# A 74-residue minibinder for the type VII secretion system-associated protein of Nocardia

The target is the type VII secretion system-associated protein from Nocardia; the sequence shown may be one domain of it.

Target sequence: MTTDQPDRQKRWLVLTAPGWGTDEATQQELPPEAIIGGWQIDEDGRSGPFEPNLAYLPADESWPSDPLDAILRQAAADPSQSIDKRNLIRDFIATLWNSVVDIGCDADGRPLLCTSEDVPCVLITTAAVHRQGVEVDRWRPLVGDRIADAVPAGVEVLINPNSPASCRLTVAALRPPAPRV

Starting binder: SRARPSLRLYFERDDDGYRFTGLEPADPGISPIDFLFEANRALREFVREHGDRFSREQLAAIKRRVLAAFIARR

In silico complex, binder last:
């Protein structure tokens, strides 16, 4: 008979600001402001969902503006339609559902439609820096799980439109799953 | 489902808006990275319940106060 006590320490895959490594030793000396977020790794080696760090504080404009921007930058750095890129976009969407973002609006407070690659879109920005230079009448905050309800039929969602890491998503991709119980 | 976080964040309303008043760790031996993400999980639950009551500026102030409290706890 064995009394197995697998009190394994949880492991983290940490996404850090530029200039910080991702190895375990570097992570032990990280200031909390340089941690963008992470994935908790279970004992089978499977990663949990991405968890953004509320203490993340960009030191300058070269750093991702926020954890959502950081995931988009990571996904954009993968030039292929790889499984890793798809996993990052799923992590982005799940994180977005629990985040406050801004939707671009006309003077009446209705979502402003623009065109991206011949597709009508509403505009979403993840941080103030991404609102600069985007021509809207006002920005309105909303939680990301409400985006799908704000978007007209046939319209898509353009995230951080002036960013090199900009992302265009369908309403279907942004619709939260129904509650199970 | 996930086990309930062992940390709680406390806020009080005052003349200047909401003020972070406390953080309760359950395990003094918690690793720094686990402590950070437990604090994040507790704040996420708070925002889920009350987030539509906060301005963007108030949420930023809460983040700064949580960071200060995290640093002060060594």
């Amino acid at each position: 008979m064995t009394t197995d006590q697998p009190d394994r320490q949880k492991r983290w895959l940490v996404l850090t600001a530029p200039g910080w490594g991702t190895d375990e030793a570097t992570q032990q000396e990280l200031p909390p402001e340089a941690i963008i977020g992470g994935w908790q790794i279970d004992e089978d080696g499977r990663s949990g969902p991405f968890e953004p760090n509320l203490a993340y504080l960009p030191a300058d404009e070269s750093w991702p503006s926020d954890p959502l921007d950081a995931i988009l930058r990571q996904a954009a750095a993968d030039p292929s339609q790889s499984i890793d890129k798809r996993n990052l976009i799923r992590d982005f969407i799940a994180t977005l559902w629990n985040s406050v973002v801004d939707i671009g609006c006309d003077a009446d407070g209705r979502p402003l439609l623009c065109t991206s690659e011949d597709v009508p879109c509403v505009l979403i920005t993840t941080a103030a820096v991404h609102r600069q230079g985007v021509e809207v009448d006002r920005w309105r905050p909303l939680v990301g799980d409400r985006i799908a309800d704000a978007v007209p039929a046939g319209v898509e969602v353009l995230i951080n439109p002036n960013s090199p890491a900009s992302c265009r998503l369908t309403v279907a991709a942004l619709r939260p799953p129904a509650p199970r119980v | 489902s996930r086990a309930r976080p062992s940390l709680r964040l406390y806020f009080e309303r005052d003349d200047d808006g909401y003020r972070f008043t406390g953080l309760e760790p359950a395990d003094p031996g918690i690793s720094p990275i686990d402590f950070l993400f437990e604090a994040n999980r507790a704040l996420r639950e708070f925002v889920r319940e009350h987030g539509d009551r906060f301005s963007r500026e108030q949420l930023a102030a809460i983040k700064r106060r949580v960071l200060a409290a995290f640093i002060a706890r060594r």

All structures and binding outcomes below are computed predictions, not measurements.

## p.Asn40Arg

Here p.Asn40Arg lowers predicted binding by a wide margin, and the starting design remains the running best. Residue 40 sits in the binder's first helix. As Asn, it hydrogen-bonds to the side chain of the target's Asn53 and to the backbone of Leu54, and it packs against both residues. With Arg, the model does not settle on a reliable pose, so any new contacts are unknown. A likely reason is size and charge: a long, positive side chain replaces a compact, neutral one that already fits closely here.

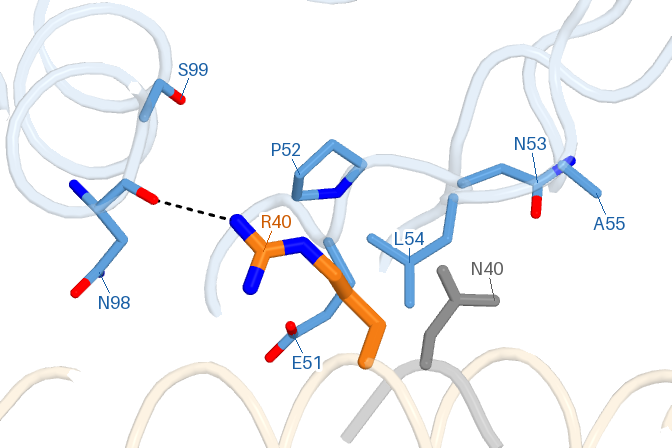
Binder p.Asn40Arg, with the old side chain in gray, the new one in orange and target residues including Asn53 and Leu54 in blue. Throughout, dashed lines are the polar contacts of just the one model drawn; some don't hold up in repeat predictions, and the text doesn't count them.

## p.Leu36Ala, p.Arg44Lys, p.Leu59Ile and p.Phe70Glu

With p.Leu36Ala, p.Arg44Lys, p.Leu59Ile and p.Phe70Glu together, the predicted affinity of the binder for the target falls steeply. None of the four is carried forward. In the running best, Leu36 on the first helix packs against the target's Ile35 and Asn53, while Phe70 on the second helix packs against Pro32. Arg44 has only a marginal contact with Glu51, and Leu59 has no steady one. The variant yields no trustworthy pose. Trimming Leu36 and putting a charge at 70 both remove nonpolar surface, which may contribute, but the changes cannot be separated.

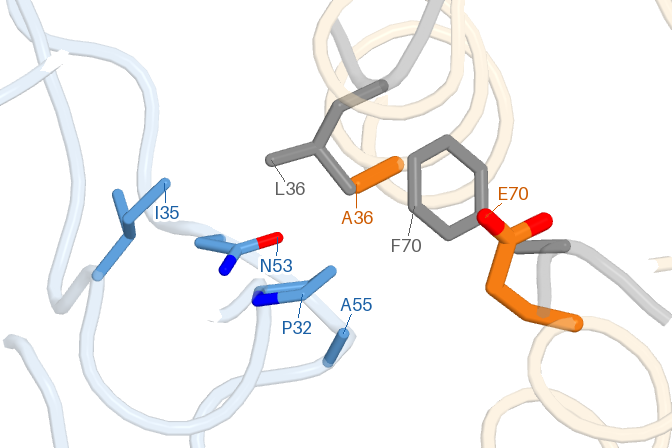
Binder p.Leu36Ala and p.Phe70Glu, near target residues Pro32, Ile35 and Asn53.

## p.Leu67Ile

Once p.Leu67Ile is made, the predicted interaction with the target is preserved much as in the running best, and the change is not kept. Residue 67 lies on the second helix, where Leu packs against the target's Ala55. Ile does the same. Elsewhere, the binder's Arg44 gains a salt bridge with the target's Glu51, with no clear benefit to the prediction. The even result fits the chemistry, since Leu and Ile are both nonpolar and equal in size.

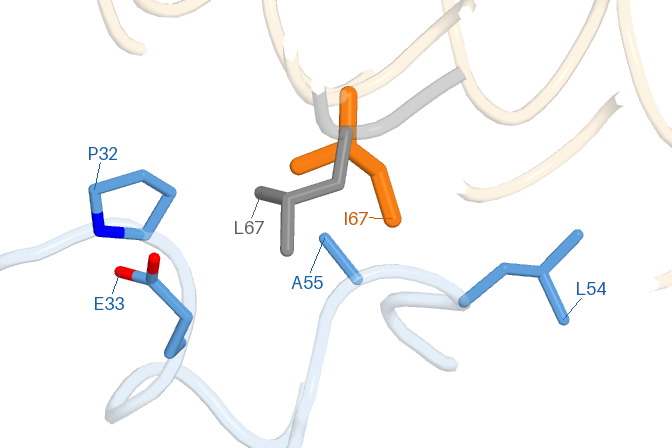
Binder p.Leu67Ile, near target residues Pro32, Leu54 and Ala55.

## p.Lys63His

Here p.Lys63His raises predicted binding, and the variant becomes the running best. Lys63, on the second helix, has no steady contact with the target; His63 packs against Leu54 and Ala55. The pose also shifts. Arg44 now packs against the target's Asn98, Arg56 against Asp66 and Leu59 against Val100, while Asn40 loses its packing on Leu54 and Phe70 leaves Pro32. An aromatic ring probably suits this largely nonpolar patch better than a flexible charged chain, although the shift in pose may matter as much.

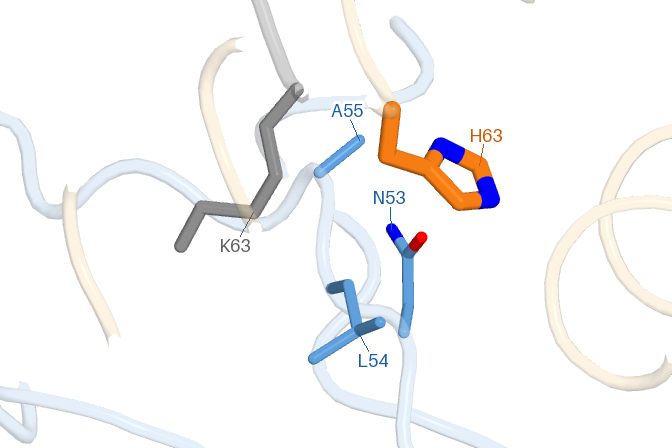
Binder p.Lys63His, near target residues Asn53, Leu54 and Ala55.

## p.Arg44Leu

With p.Arg44Leu, the predicted affinity for the target rises, and the change is carried forward alongside His63. Arg44, on the first helix, packs against the target's Asn98. Leu44 keeps that contact and adds Val143. Nearby, Arg48 also packs against Val143 and hydrogen-bonds to the backbone of Trp97, and Asn40 picks up the backbone of Pro52 while losing its bond to Asn53. Leu36 gives up Ile35. The gain plausibly reflects a nonpolar side chain meeting a nonpolar neighbor in Val143.

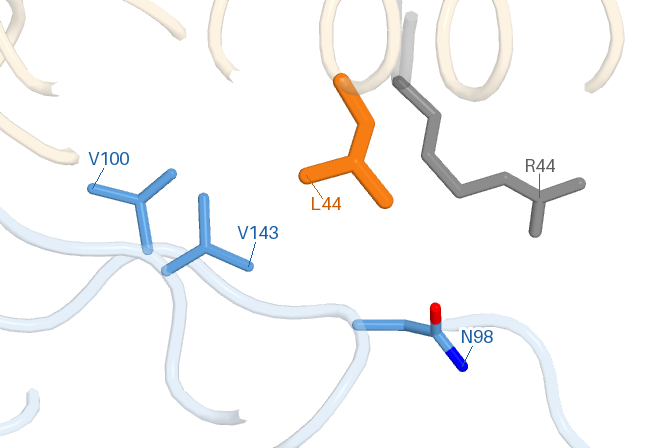
Binder p.Arg44Leu, near target residues Asn98, Val100 and Val143.

## p.Ile33Leu, p.Asn40Ser, p.Leu44Arg and p.Asp52Glu

Once p.Ile33Leu, p.Asn40Ser, p.Leu44Arg and p.Asp52Glu are made, the predicted interaction with the target is undermined, so the running best stands. Leu33 still packs against the target's Trp12. Ser40 keeps the hydrogen bond to the backbone of Pro52 but loses Leu54. Arg44 gains a salt bridge with Glu51 and gives up Val143, while Glu52, in the loop between the helices, holds the target more loosely than Asp52 does. The binder's Glu57 also loses its salt bridge with Arg131. Lost packing probably outweighs the new salt bridge, but no single change can be blamed.

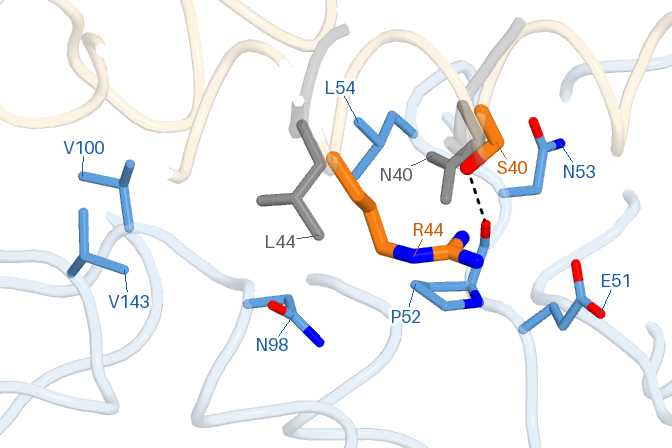
Binder p.Asn40Ser and p.Leu44Arg, near target residues Glu51, Pro52, Leu54, Asn98 and Val143.

## p.Leu36Glu, p.Glu38Ile, p.Ser55Asn and p.Leu67Phe

Here p.Leu36Glu, p.Glu38Ile, p.Ser55Asn and p.Leu67Phe together lower predicted binding sharply, and all four are dropped. Leu36 packs against the target's Asn53; Glu36 moves to Pro32 as the pose shifts. Phe67 stays against Pro32, as Leu67 does in the running best. Residue 38 has no steady contact in either form, and residue 55 has only slight ones. The binder's Arg41 loses its hydrogen bond to Gln40. Placing a charge where a nonpolar side chain packs is a plausible cost, though the combination hides its share.

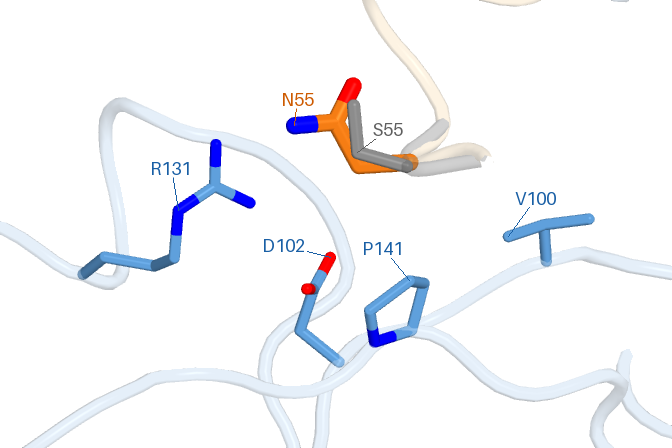
Binder p.Ser55Asn, near target residues Val100, Asp102, Arg131 and Pro141.

## p.Ile33Leu, p.Leu36Ile, p.Asn40Gln and p.Arg56Leu

With p.Ile33Leu, p.Leu36Ile, p.Asn40Gln and p.Arg56Leu, predicted affinity falls, and the running best is unchanged. Leu33 adds Val14 to its packing on Trp12, and Gln40 keeps the bonds to the backbones of Pro52 and Leu54. Ile36, however, has weaker contact than Leu36. On the second helix, Leu56 leaves Asp66 for Val100 and Asp102. Arg48 loses its hydrogen bonds to Asn98 and the backbone of Trp97. Losing a positive charge beside acidic Asp66 may hurt, but the effects remain entangled.

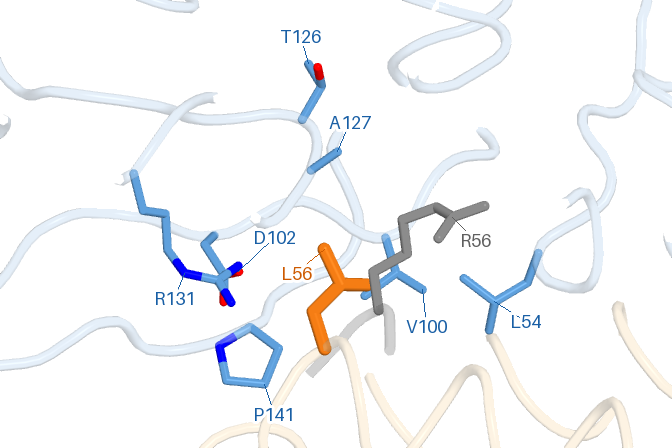
Binder p.Arg56Leu, near target residues Val100, Asp102 and Arg131.

## p.Phe37His, p.Asn40Met, p.Arg41Leu and p.Asp52Met

Once p.Phe37His, p.Asn40Met, p.Arg41Leu and p.Asp52Met are made, the predicted interaction with the target is severely weakened, and nothing is carried forward. In the running best, Phe37 packs against the target's Trp12, Gly37 and Glu51. Arg41 forms a salt bridge with Glu51 and a hydrogen bond to Gln40, and Asp52 packs against Pro141 and Leu142. The new pose is too uncertain to read. Met40 and Leu41 cannot replace the polar bonds made by Asn and Arg, which offers a partial explanation.

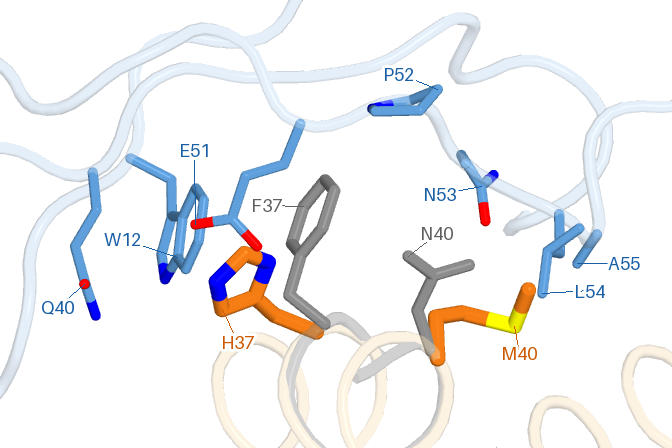
Binder p.Phe37His and p.Asn40Met, laid onto the earlier design's pose near target residues Trp12, Glu51, Pro52 and Leu54.

## p.Ser6Arg

Here p.Ser6Arg keeps predicted binding about steady, and the running best is retained without it. Residue 6 lies in a loop near the start of the binder and has no steady contact with the target as either Ser or Arg. A position this far from the interface would be expected to have little direct effect.

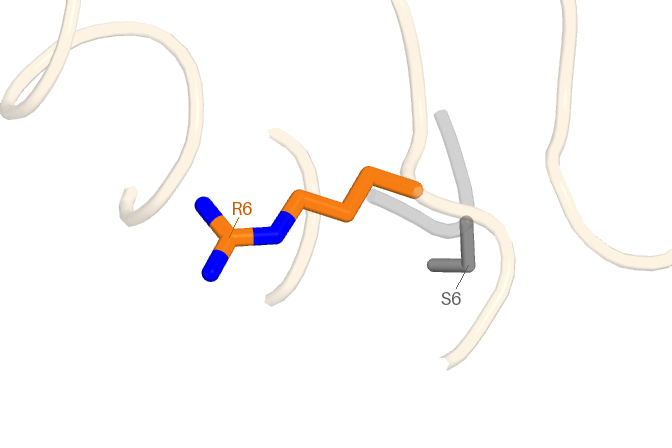
Binder p.Ser6Arg, with no target residue close enough to be drawn.

## p.Arg4Met, p.Ser6Arg, p.Arg13Glu and p.Ala42Pro

With p.Arg4Met, p.Ser6Arg, p.Arg13Glu and p.Ala42Pro, predicted affinity rises, and all four are carried forward. None of these residues touches the target before or after. Instead, contacts change elsewhere: Phe37 reaches Pro52, Leu44 packs against Leu54, and Arg56 hydrogen-bonds to the backbone of Tyr56. Arg41 loses both Glu51 and Gln40. Ser6Arg alone was roughly neutral, so it is unlikely to account for the gain by itself. The contacts do not show which change, or which combination, is responsible.

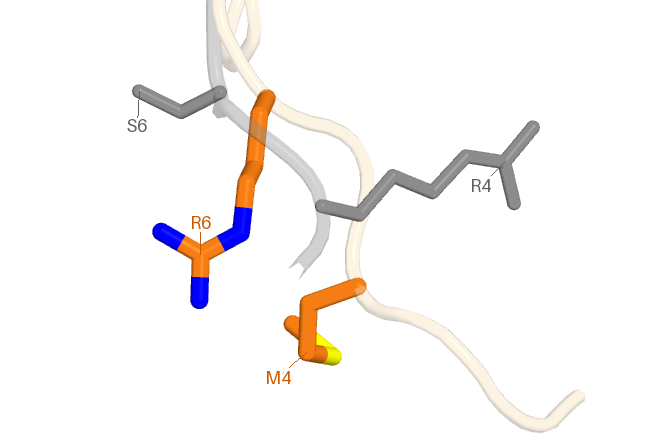
Binder p.Arg4Met and p.Ser6Arg, with the old binder laid onto the new pose and no target residue close enough to be drawn.

## p.Pro32Met, p.Asp34Phe, p.Leu44Gln and p.Ala60Phe

Once p.Pro32Met, p.Asp34Phe, p.Leu44Gln and p.Ala60Phe are made, the predicted interaction with the target is greatly weakened, and the running best stays. Met32 gains packing on the target's Pro32. Phe34 stacks up against Trp12 but loses the hydrogen bond that Asp34 makes there. Gln44 keeps Asn98 and loses Leu54, and Phe60 still packs against Ala55 and Leu57. Elsewhere, Phe37 loses Pro52 and Arg48 loses Val143. The lost hydrogen bond and the more polar residue 44 are plausible costs, not proven ones.

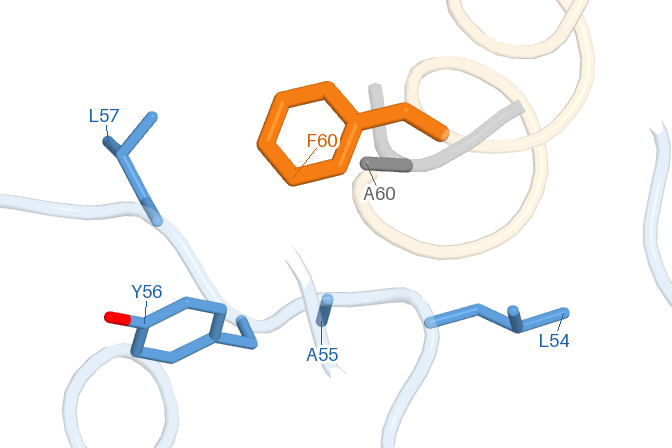
Binder p.Ala60Phe, near target residues Leu54, Ala55, Tyr56 and Leu57.

## p.Phe37Ile, p.Asn40Ser, p.Phe54Val and p.Leu59Tyr

Here p.Phe37Ile, p.Asn40Ser, p.Phe54Val and p.Leu59Tyr lower predicted binding by a large margin, and none is adopted. Phe37 now packs against the target's Trp12, Gly37, Glu51, Pro52 and Asn53, making it a broad contact point. Leu59 packs against Val100, while Phe54 makes only slight contact. No dependable pose emerges for the variant. Ile lacks the aromatic ring of Phe, which may matter beside Trp12, but the other changes could contribute too.

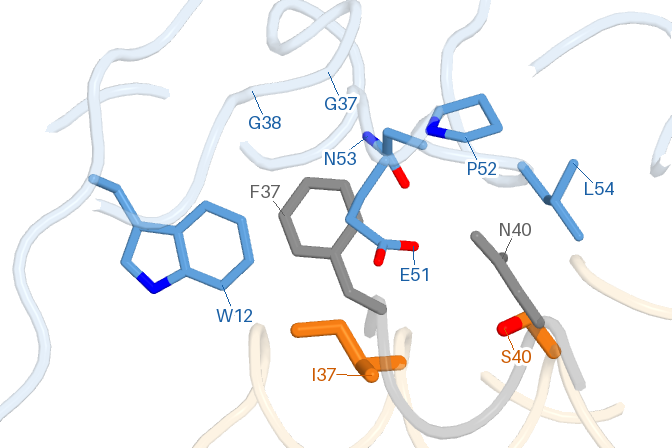
Binder p.Phe37Ile and p.Asn40Ser, near target residues Trp12, Glu51, Pro52, Asn53 and Leu54.

## p.Glu45Ala

With p.Glu45Ala, predicted affinity drops heavily, and Glu45 is retained. Residue 45 is on the first helix and has no steady target contact in either form. Around it, Phe37 loses Pro52 and Asn53 while gaining Gly38, Arg48 loses Val143, and Arg41 regains its salt bridge with Glu51. These changes accompany the drop, but they do not explain why removing this acidic side chain costs so much.

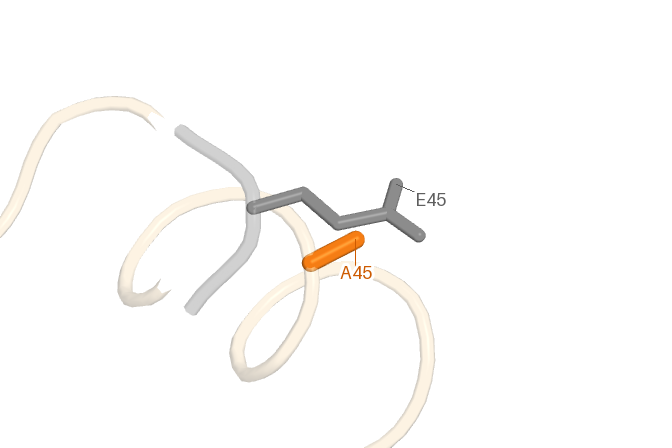
Binder p.Glu45Ala, with no target residue close enough to be drawn.

## p.Asn40Arg in the updated design

Once p.Asn40Arg is made in this background, the predicted interaction with the target is again badly undermined, and Asn40 stays. This time the pose can be read. Asn40 hydrogen-bonds to the backbone of Pro52 and packs against Leu54; Arg40 instead forms a salt bridge with Glu51 and packs against Pro52. Phe37 loses Pro52, and Leu44 loses Leu54. Glu57 does gain a salt bridge with Arg131. The new charge pairs apparently fail to repay the lost packing.

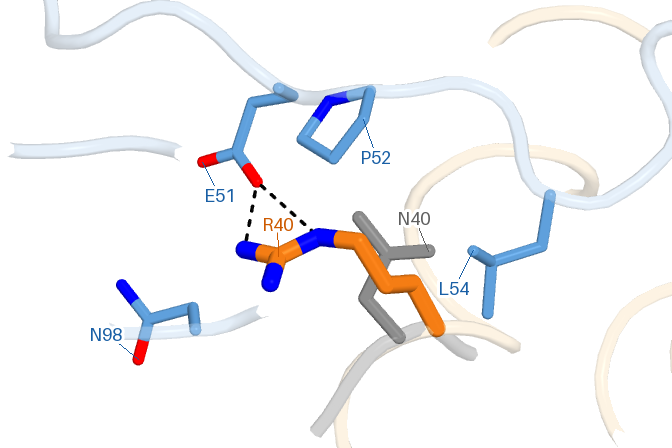
Binder p.Asn40Arg in the updated design, near target residues Glu51, Pro52, Leu54 and Asn98.

## p.Phe37His, p.Leu44Met, p.Asp52Thr and p.Arg53Thr

Here p.Phe37His, p.Leu44Met, p.Asp52Thr and p.Arg53Thr together lower predicted binding markedly, and all are set aside. In the running best, Phe37 packs widely around Trp12 and Pro52, Leu44 against Leu54 and Asn98, and Asp52 against Arg140 and Pro141. Arg53 makes slight contact at most. The variant's pose is unreliable. His is more polar than Phe, and Thr52 lacks the negative charge that Asp places near Arg140; either could matter.

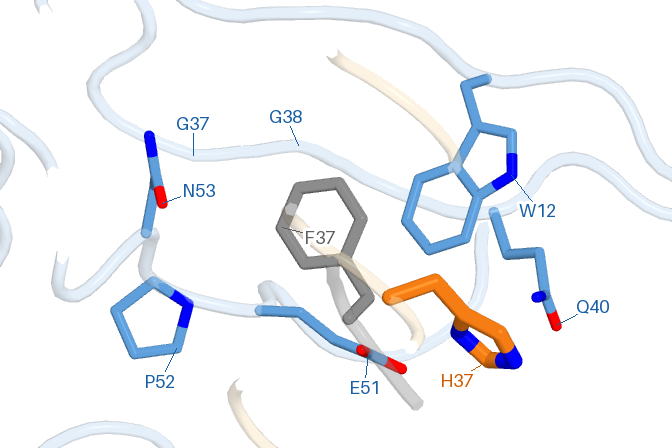
Binder p.Phe37His, near target residues Trp12, Gly37, Glu51, Pro52 and Asn53.

## The final design

The best design carries p.Arg4Met, p.Ser6Arg, p.Arg13Glu, p.Ala42Pro, p.Arg44Leu and p.Lys63His. Its predicted binding is far stronger than that of the starting design, and its modelled interface is confident.

Final binder: SRAMPRLRLYFEEDDDGYRFTGLEPADPGISPIDFLFEANRPLLEFVREHGDRFSREQLAAIHRRVLAAFIARR

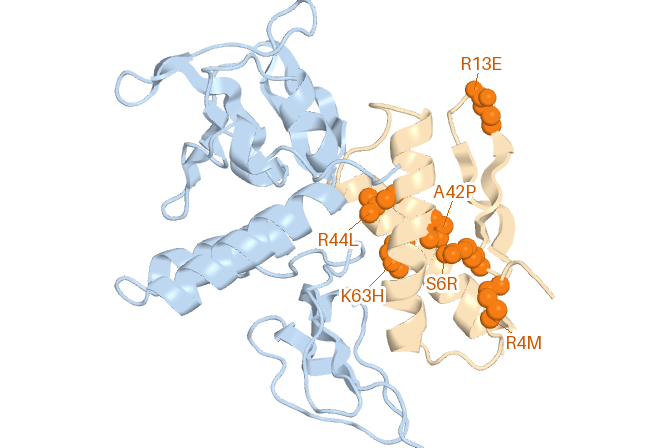
The whole final complex, with the target in pale blue, the binder in pale orange and the side chains that differ from the start as orange spheres.

## What this target wants from a binder

The predictions favor a first helix with a nonpolar face. Ile33, Leu36 and Phe37 cover the target's Trp12, Ile35 and the stretch around Glu51 to Asn53. Every replacement tried at 36 or 37 came in a losing combination, so keeping Leu and Phe is prudent rather than proven. Leu44 has firmer support: replacing Arg with Leu helped by itself.

Polar residues are needed at particular points. Asn40 should stay compact and neutral, since Arg alone fails in two backgrounds. Asp34 bonds to Trp12, and Arg48 reaches Trp97, Asn98 and Asp145. Arg56 sits near Asp66, and Asp52 near Arg140; their replacements were tested only in combinations.

On the second helix, His63 is favored over Lys against Leu54 and Ala55. Leu59 and Ala60 add packing, and residue 67 tolerates Leu or Ile.

Avoid trading packing for a new salt bridge with Glu51, which never brought a clear predicted gain. Keep Glu45 even though it touches nothing on the target, and treat the changes at 4, 6, 13 and 42 as a set whose benefit remains unexplained.